Antibody replacements against a bacterial ComFB family protein

The target is a bacterial late competence development protein of the ComFB family, possibly a single domain of it.

Target sequence: MLIKNCMEDLVFNCIVDVLSKYPEFCSCDKCRADVAALALNNLPPKYIATYEGEVYAKIPTLQQQFGTDILCAVVKAMEIVQKSPRHN

Starting antibody Fv, numbered sequentially along each chain: VH: EVKLVESGPELKKPGETVKISCKASGFTSTYARMNWVKQAPGKGLKWMGWIKTDTGKPTYADDFKGRFAFSLETSASTAYLQINNLKNEDTATYFCARLEIRKEYKMYWGQGTTLTVSS VL: DIVMTQAPATLSVTPGDRVSLSCRASQSISAYLYWYQQKSHESPRLLLKYAALPASGIPSRFSGSGSGSDFTLTINSVEPEDVGMYYCQNTNSPPYTFGGGTKLEIK

Predicted structure:
């Protein structure tokens, strides 16, 4: 049995979506990781217990409920990371 | 100081051409979208399109494909809106609006350029 | 093209009122929506980005909600300086259409 925070997949998918619409944001691995971490730390975690081989049934419901909060957290994180990137 | 300054009011006749300028000053990033927005007298805002300041590649809304052209003069930090074969319905205020993305996610607006097209 | 519909067309209020302005998209735009304020004889000002995230320097009385196709701008306690036009804009995909606007006025 595994414990997984469903917000991780939602945040990563949101980062990909934002970058597809705003390619001007930096998309390097370090910036994406920093954005994901900062966004996740500013969202309530949604842990579920998973059993071997199960697929999330809750992701569409969580996206419907929290989609705006997730997008706002990701964009806030992108704005912060863009001001002080950890790469060259 | 960061600002956008548009060229002054224009009075034109149908069939003529106008070129409106939008000079950007105080910006440190090359990664922006310069939007153009039309507002006819007493009407709402209408998105015309944008030009990307790093590539010079324009994108036009369908209603503004044809007689309308966006361009840049990067050495002067200036964006242009050209309208050919002017029509009476082109009478409007035209705003430039710069969306800064990479360094600072902010939107800046020019003061608007009033264009009057009349016979 | 995504059509953005705003309601009401005009909203007459008393200072201190809590008011809500509606914006509806003709198809889902997730939360890719901007709200603008335009005072008389001025350029528009960005109020909210991504439906709910305040732009820099925007007073806390402005808040936004919604996702998908139904969005609301709320002014918690209207002040006299809030008079003007309010526009929503689709920012999900081009064309980035504006709504027709809501006029906010004081009784």
């Amino acid at each position: 049995m595994l414990i997984k925070n469903c917000m991780e997949d939602l945040v990563f998918n949101c980062i990909v979506d934002v970058l597809s619409k705003y390619p001007e944001f930096c998309s390097c691995d370090k910036c994406r990781a920093d954005v994901a971490a900062l966004a996740l730390n500013n969202l309530p975690p949604k842990y579920i217990a998973t059993y071997e081989g199960e697929v999330y049934a809750k992701i569409p419901t969580l996206q419907q409920q929290f989609g705006t909060d997730i997008l706002c957290a990701v964009v806030k994180a992108m704005e912060i990371v863009q001001k002080s990137p950890r790469h060259n | 100081e960061v600002k956008l300054v548009e060229s002054g009011p224009e009075l034109k006749k149908p069939g003529e051409t106008v070129k409106i300028s939008c000079k950007a000053s105080g910006f440190t990033s090359t990664y922006a979208r310069m939007n153009w927005v039309k507002q006819a007298p007493g009407k709402g805002l209408k998105w015309m399109g944008w030009i990307k300041t790093d590539t010079g590649k324009p994108t036009y809304a369908d209603d503004f494909k044809g007689r309308f052209a966006f361009s840049l003069e990067t050495s002067a930090s200036t964006a242009y809106l050209q309208i050919n074969n002017l029509k009476n319905e082109d009478t409007a205020t035209y705003f430039c609006a710069r969306l800064e993305i990479r360094k600072e996610y902010k939107m800046y607006w020019g003061q608007g350029t009033t264009l009057t097209v009349s016979s | 093209d995504i059509v953005m519909t705003q309601a009401p067309a005009t909203l007459s209020v008393t200072p201190g009122d809590r008011v809500s302005l509606s914006c509806r998209a003709s198809q889902s735009i997730s939360a890719y929506l901007y709200w603008y304020q335009q005072k008389s004889h001025e350029s528009p000002r960005l109020l909210l980005k991504y439906a709910a995230l305040p732009a820099s320097g925007i007073p806390s009385r402005f808040s936004g909600s919604g996702s998908g196709s139904d969005f609301t701008l709320t002014i918690n306690s209207v002040e006299p300086e809030d008079v003007g036009m309010y526009y929503c804009q689709n920012t999900n995909s081009p064309p980035y259409t504006f709504g027709g606007g809501t006029k906010l006025e004081i009784k």

Every structure and binding outcome described here is computed rather than measured.

Round 1 tries heavy-chain Lys103→Tyr/Tyr105→Pro and light-chain Ala31→Phe, and predicted affinity falls sharply. Originally, heavy-chain Tyr105 rests against target Phe25 and Glu79, Lys103 grazes target Lys83, and light-chain Ala31 meets target Thr68. The variant cannot be placed reliably. Proline may distort CDR-H3, or phenylalanine may crowd Thr68. The starting design remains the running best.

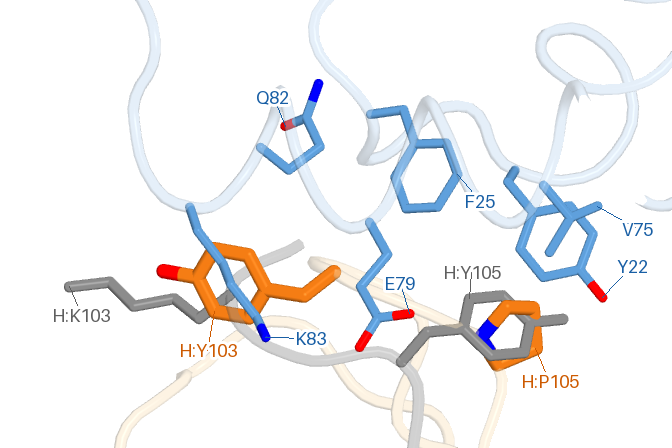
Heavy-chain Tyr105→Pro/Lys103→Tyr near target Phe25, Glu79 and Lys83, with old side chains gray, new ones orange and target residues blue. Here and below, any dashes link polar atoms that lie close in one sampled model; some don't hold up in repeat predictions, and the text doesn't count them.

Round 2, heavy-chain Ile101→Ser and light-chain Lys49→Arg, is predicted to be deleterious. Arginine preserves the salt bridge to target Glu79, but the small, polar serine gives up isoleucine's packing against target Glu24 and Phe25. Heavy-chain Lys52 also loses its salt bridge to Glu24, and new light-chain contacts apparently do not compensate.

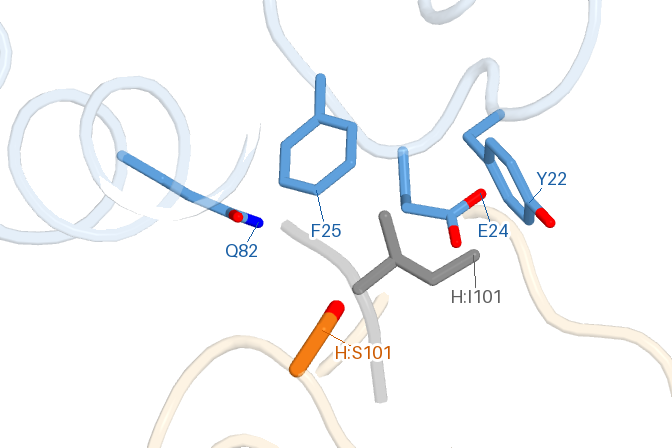
Heavy-chain Ile101→Ser near target Tyr22, Glu24 and Phe25.

In round 3, heavy-chain Arg102→Tyr and light-chain Lys49→Tyr/Asn92→Lys come out far behind in the prediction. No dependable pose emerges. Arg102 has only glancing contacts to lose, but tyrosine cannot reproduce the salt bridge from Lys49 to target Glu79. Lysine at 92 may also repel target Lys21, to which asparagine hydrogen-bonds.

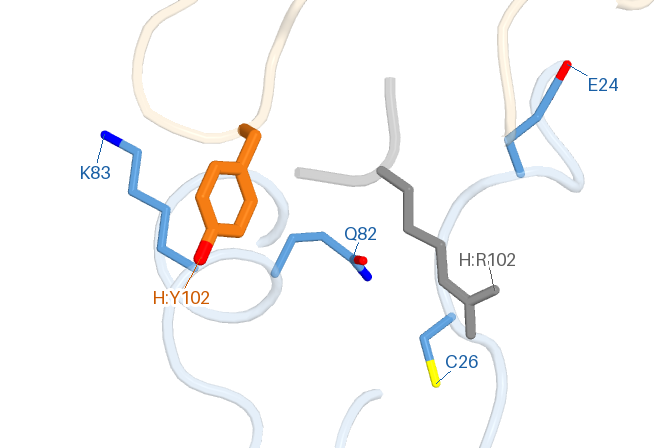
Heavy-chain Arg102→Tyr, overlaid on the earlier pose, near target Glu24, Cys26 and Gln82.

Round 4 combines heavy-chain Arg33→Ile/Ile101→Trp with light-chain Leu53→Val and is predicted to destabilize the complex greatly. In the running best, Arg33 in CDR-H1 hydrogen-bonds to the backbone of target Lys21 and forms a salt bridge with Glu24. Isoleucine can do neither. Tryptophan may be too bulky beside target Phe25, and valine shortens a side chain lying against target Cys72, Val75 and Lys76. With the pose uncertain, these remain conjectures.

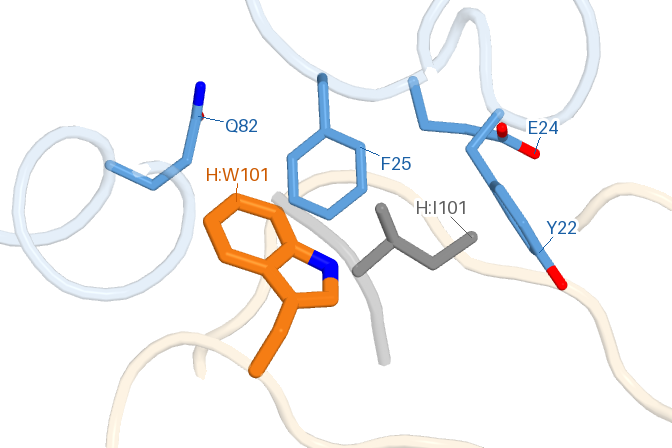
Heavy-chain Ile101→Trp, overlaid on the earlier pose, near target Tyr22, Glu24 and Phe25.

With heavy-chain Arg102→Phe and light-chain Ala52→Gly in round 5, predicted affinity drops steeply. Both original residues merely brush the target, arginine near Glu24, Cys26 and Gln82, and alanine near Thr68 and Cys72. Such faint contacts do not explain why the variant lacks a trustworthy pose.

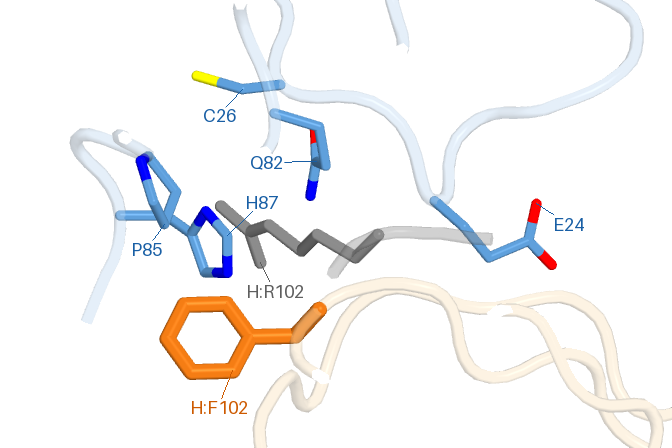
Heavy-chain Arg102→Phe near target Glu24, Cys26 and Gln82.

Round 6, heavy-chain Arg33→Glu/Arg102→Asn, is expected to hurt badly. Asn102 gains a hydrogen bond to target Gln82, but Glu33 retains none of arginine's contacts with target Lys21, Tyr22 and Glu24. Reversing a charge beside the acidic Glu24 is the likelier cause. The starting design is still the running best.

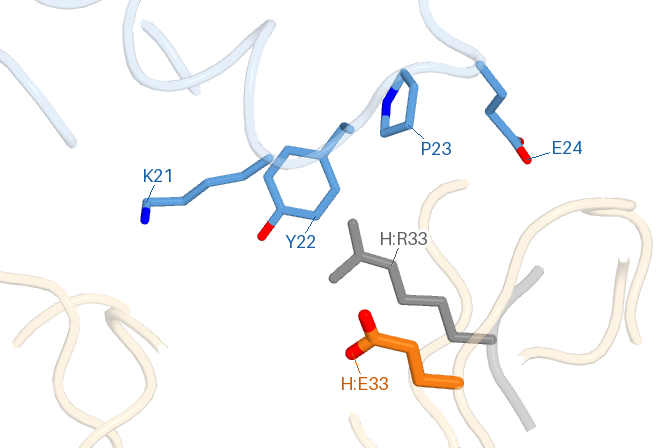
Heavy-chain Arg33→Glu near target Lys21, Tyr22 and Glu24.

Round 7 introduces heavy-chain Lys52→Arg and light-chain Ala31→Ser, and predicted affinity rises. In CDR-H2, arginine keeps the salt bridge to target Glu24 and adds packing against it. In CDR-L1, serine stays against target Thr68 while its hydroxyl allows a hydrogen bond. Light-chain Tyr50 also gains a hydrogen bond to target Tyr22. Either replacement could be responsible, and both enter the running best, although heavy-chain Asp54 now lies near the like charge of Glu24.

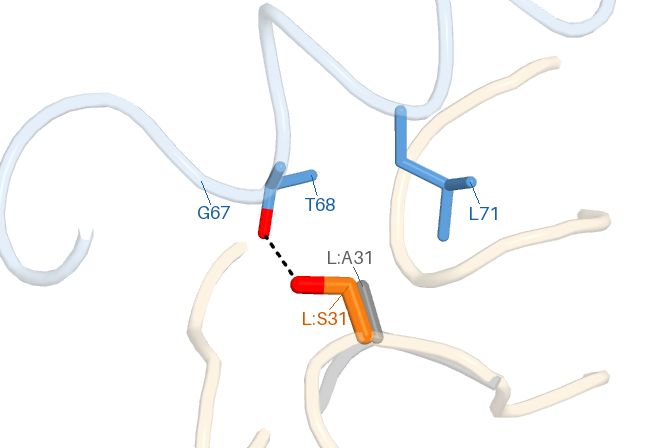
Light-chain Ala31→Ser near target Gly67, Thr68 and Leu71.

Round 8 tests heavy-chain Ile101→Lys/Glu104→Arg and light-chain Leu53→Met, which are predicted to be strongly deleterious. Lysine loses isoleucine's packing on target Tyr22, Glu24 and Phe25, and heavy-chain Arg52 parts from Glu24. Arg104 brings positive charge close to target Lys83. Met53 still lies against the target helix, so the heavy-chain changes look more suspect.

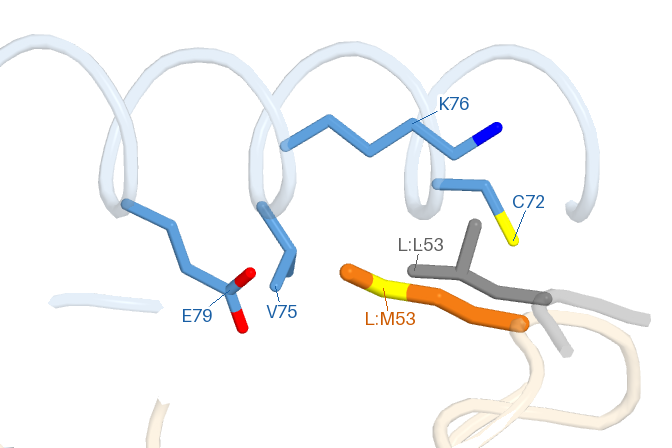
Light-chain Leu53→Met near target Cys72, Val75 and Lys76.

Heavy-chain Asp54→Arg/Tyr105→Met, in round 9, is predicted to stabilize the complex. Arg54 makes no lasting contact, but removing aspartate probably relieves repulsion with target Glu24. Methionine trades tyrosine's contact with target Glu79 for one with Tyr22 while keeping Phe25, so its flexible, nonpolar side chain may suit this aromatic pair. Although heavy-chain Arg52 loses its packing on Glu24, this becomes the running best.

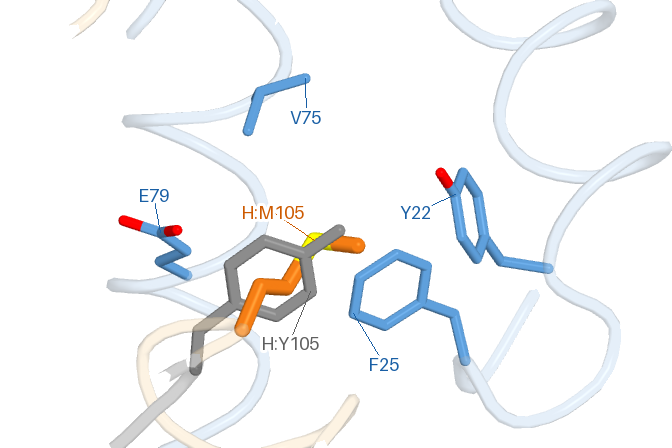
Heavy-chain Tyr105→Met near target Tyr22, Phe25 and Glu79.

Round 10 makes heavy-chain Glu104→Gly/Lys106→Glu and light-chain Ala51→Val, and comes out ahead in the prediction. Valine turns a marginal contact with target Thr68 into real packing. Glycine gives up contact with target Lys83 but may let CDR-H3 settle differently, as heavy-chain Arg102 now leans on target Gln82. Neither residue at 106 engages the target steadily. All three replacements are carried forward, even though light-chain Lys49 loses its salt bridge to target Glu79.

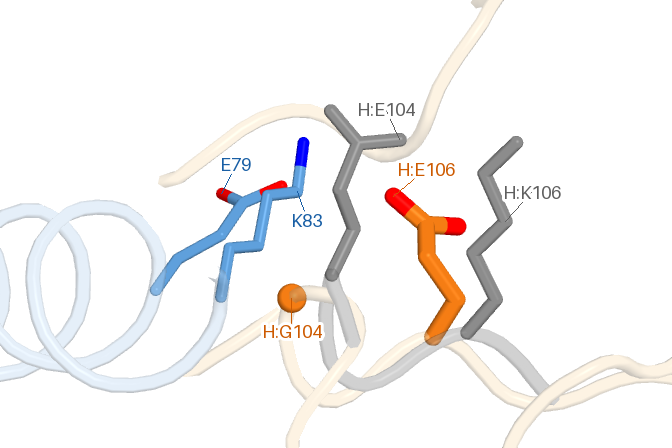
Heavy-chain Glu104→Gly/Lys106→Glu with target Glu79 and Lys83.

In round 11, light-chain Val51→Thr/Ala52→Gly/Leu53→Val lowers predicted affinity. Threonine still meets target Thr68, but glycine loses a light contact, and Val53 lies on target Cys72 instead of reaching Val75 and Lys76. Light-chain Tyr50 also loses its hydrogen bond to target Tyr22. Trimming CDR-L2 seems to loosen its fit along the helix, and the running best stands.

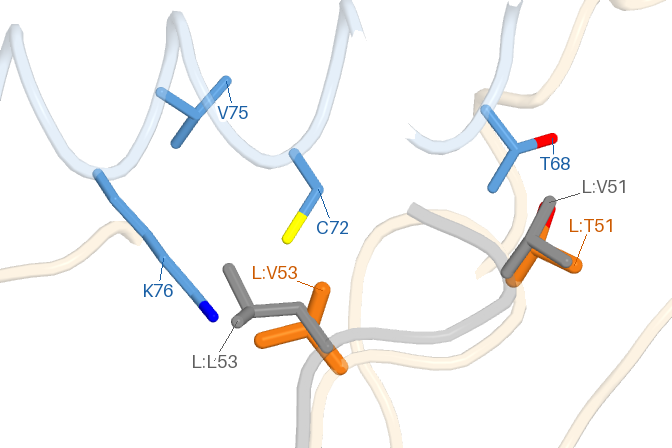
Light-chain Leu53→Val/Val51→Thr near target Thr68, Cys72, Val75 and Lys76.

Round 12, heavy-chain Thr53→Val/Lys103→Ile, is predicted to be roughly neutral. Position 53 has no stable target contact in either form, and isoleucine, like lysine, only skims target Glu79. Both positions appear peripheral, and neither replacement is kept.

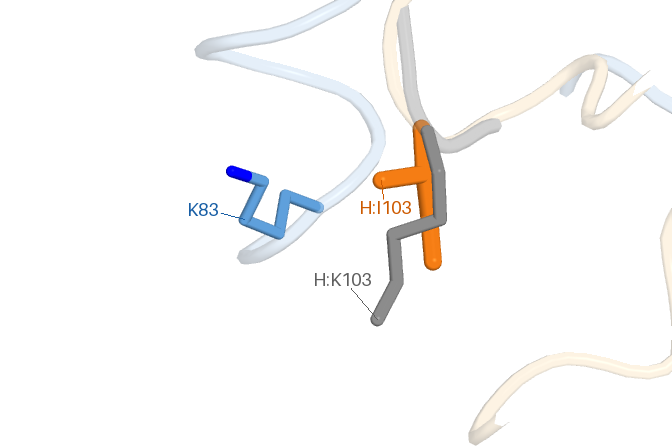
Heavy-chain Lys103→Ile near target Lys83.

Round 13 pairs heavy-chain Arg102→Ser with light-chain Asn92→Gln and is expected to hurt. By now Arg102 hydrogen-bonds to the backbone of target Glu24 and lies against Phe25 and Gln82, and the short serine keeps none of this. Heavy-chain Arg52 loses its salt bridge to Glu24 too. Gln92 hydrogen-bonds to target Lys21, though without the earlier backbone bond. The weakened hold around Glu24 plausibly matters most.

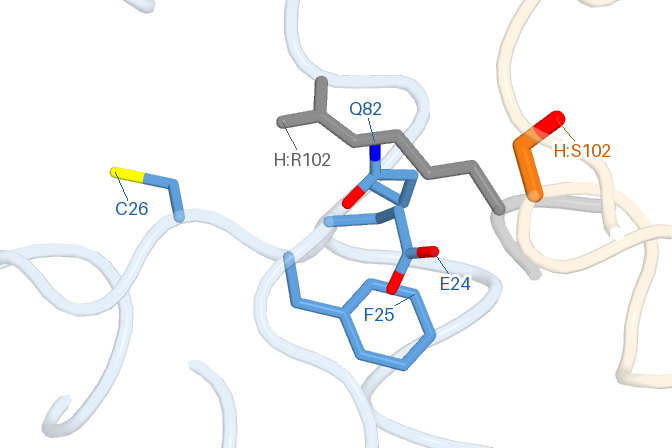
Heavy-chain Arg102→Ser near target Glu24, Phe25 and Gln82.

Predicted affinity falls a long way in round 14, with heavy-chain Gly104→Tyr and light-chain Val51→Ile. Tyrosine adds packing on target Glu79, but the larger isoleucine scarcely reaches target Thr68, and light-chain Gly66 loses its backbone hydrogen bond to that residue. Extra bulk at either site may shift the antibody out of register.

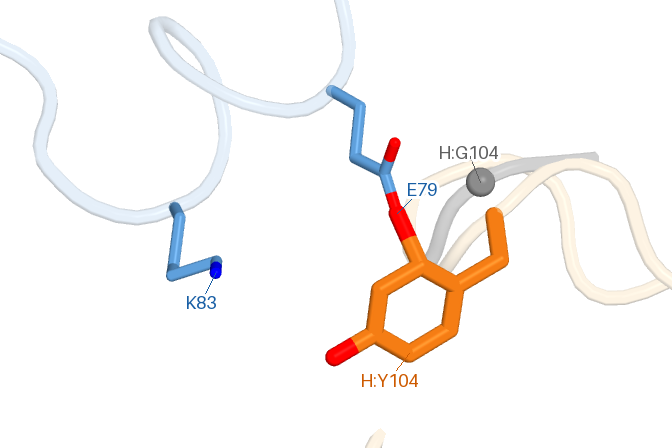
Heavy-chain Gly104→Tyr near target Glu79 and Lys83.

Round 15, light-chain Ser31→Asn/Asn92→Glu, comes out behind in the prediction. Asn31 keeps serine's hydrogen bond and packing with target Thr68. Glu92 exchanges a backbone hydrogen bond to target Lys21 for packing and a salt bridge. These contacts do not readily explain the decline, although a new salt bridge need not repay the cost of stripping water from the charges.

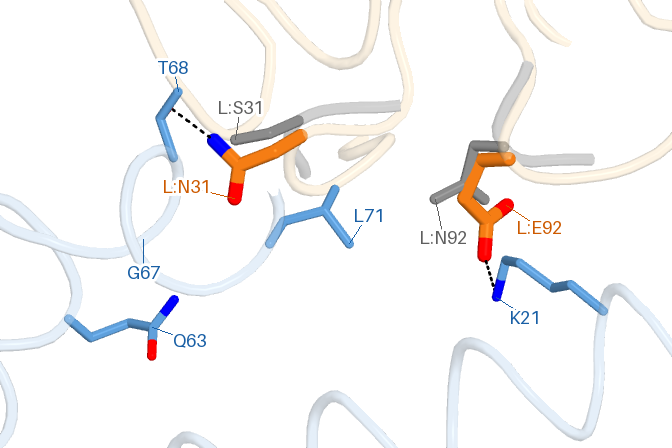
Light-chain Ser31→Asn/Asn92→Glu near target Lys21 and Thr68.

The overall best is the round 10 design, carrying heavy-chain Lys52→Arg/Asp54→Arg/Glu104→Gly/Tyr105→Met/Lys106→Glu and light-chain Ala31→Ser/Ala51→Val. Its interface is modelled with confidence, and its predicted affinity is far above that of the starting design.

Final sequence: VH: EVKLVESGPELKKPGETVKISCKASGFTSTYARMNWVKQAPGKGLKWMGWIRTRTGKPTYADDFKGRFAFSLETSASTAYLQINNLKNEDTATYFCARLEIRKGMEMYWGQGTTLTVSS VL: DIVMTQAPATLSVTPGDRVSLSCRASQSISSYLYWYQQKSHESPRLLLKYVALPASGIPSRFSGSGSGSDFTLTINSVEPEDVGMYYCQNTNSPPYTFGGGTKLEIK

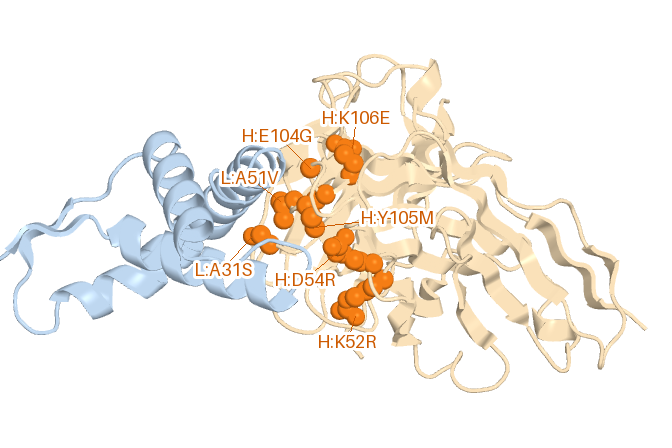
The whole final complex, with the target pale blue, the antibody pale orange and the changed side chains as orange spheres.

Because replacements always come in groups, the preferences at individual positions are inferences. Around target Glu24, the predictions favor positive charge and hydrogen-bond donors, supplied by heavy-chain Arg33, Arg52 and Arg102, with no acid at heavy-chain 54. Beside it, target Tyr22 and Phe25 suit medium-sized nonpolar side chains, heavy-chain Ile101 and Met105.

Along the target helix from Thr68 to Lys76, the predictions favor a close fit from the light chain. Small, polar Ser31, compact Val51 and the backbone of Gly66 meet Thr68, Tyr50 covers Leu71 and Val75 while hydrogen-bonding to Tyr22, and Leu53 reaches Val75 and Lys76. Light-chain Tyr32 and Asn92 add hydrogen bonds to target Asp17 and Lys21, respectively. The salt bridge to target Glu79 appears dispensable.

The predictions argue against replacing heavy-chain Arg33, Ile101 or Arg102, putting arginine or tyrosine at heavy-chain 104, shortening light-chain Ala52 and Leu53, or lengthening light-chain Asn92. Above all, they favor keeping the hold on target Glu24 and Thr68 over gaining new contacts elsewhere.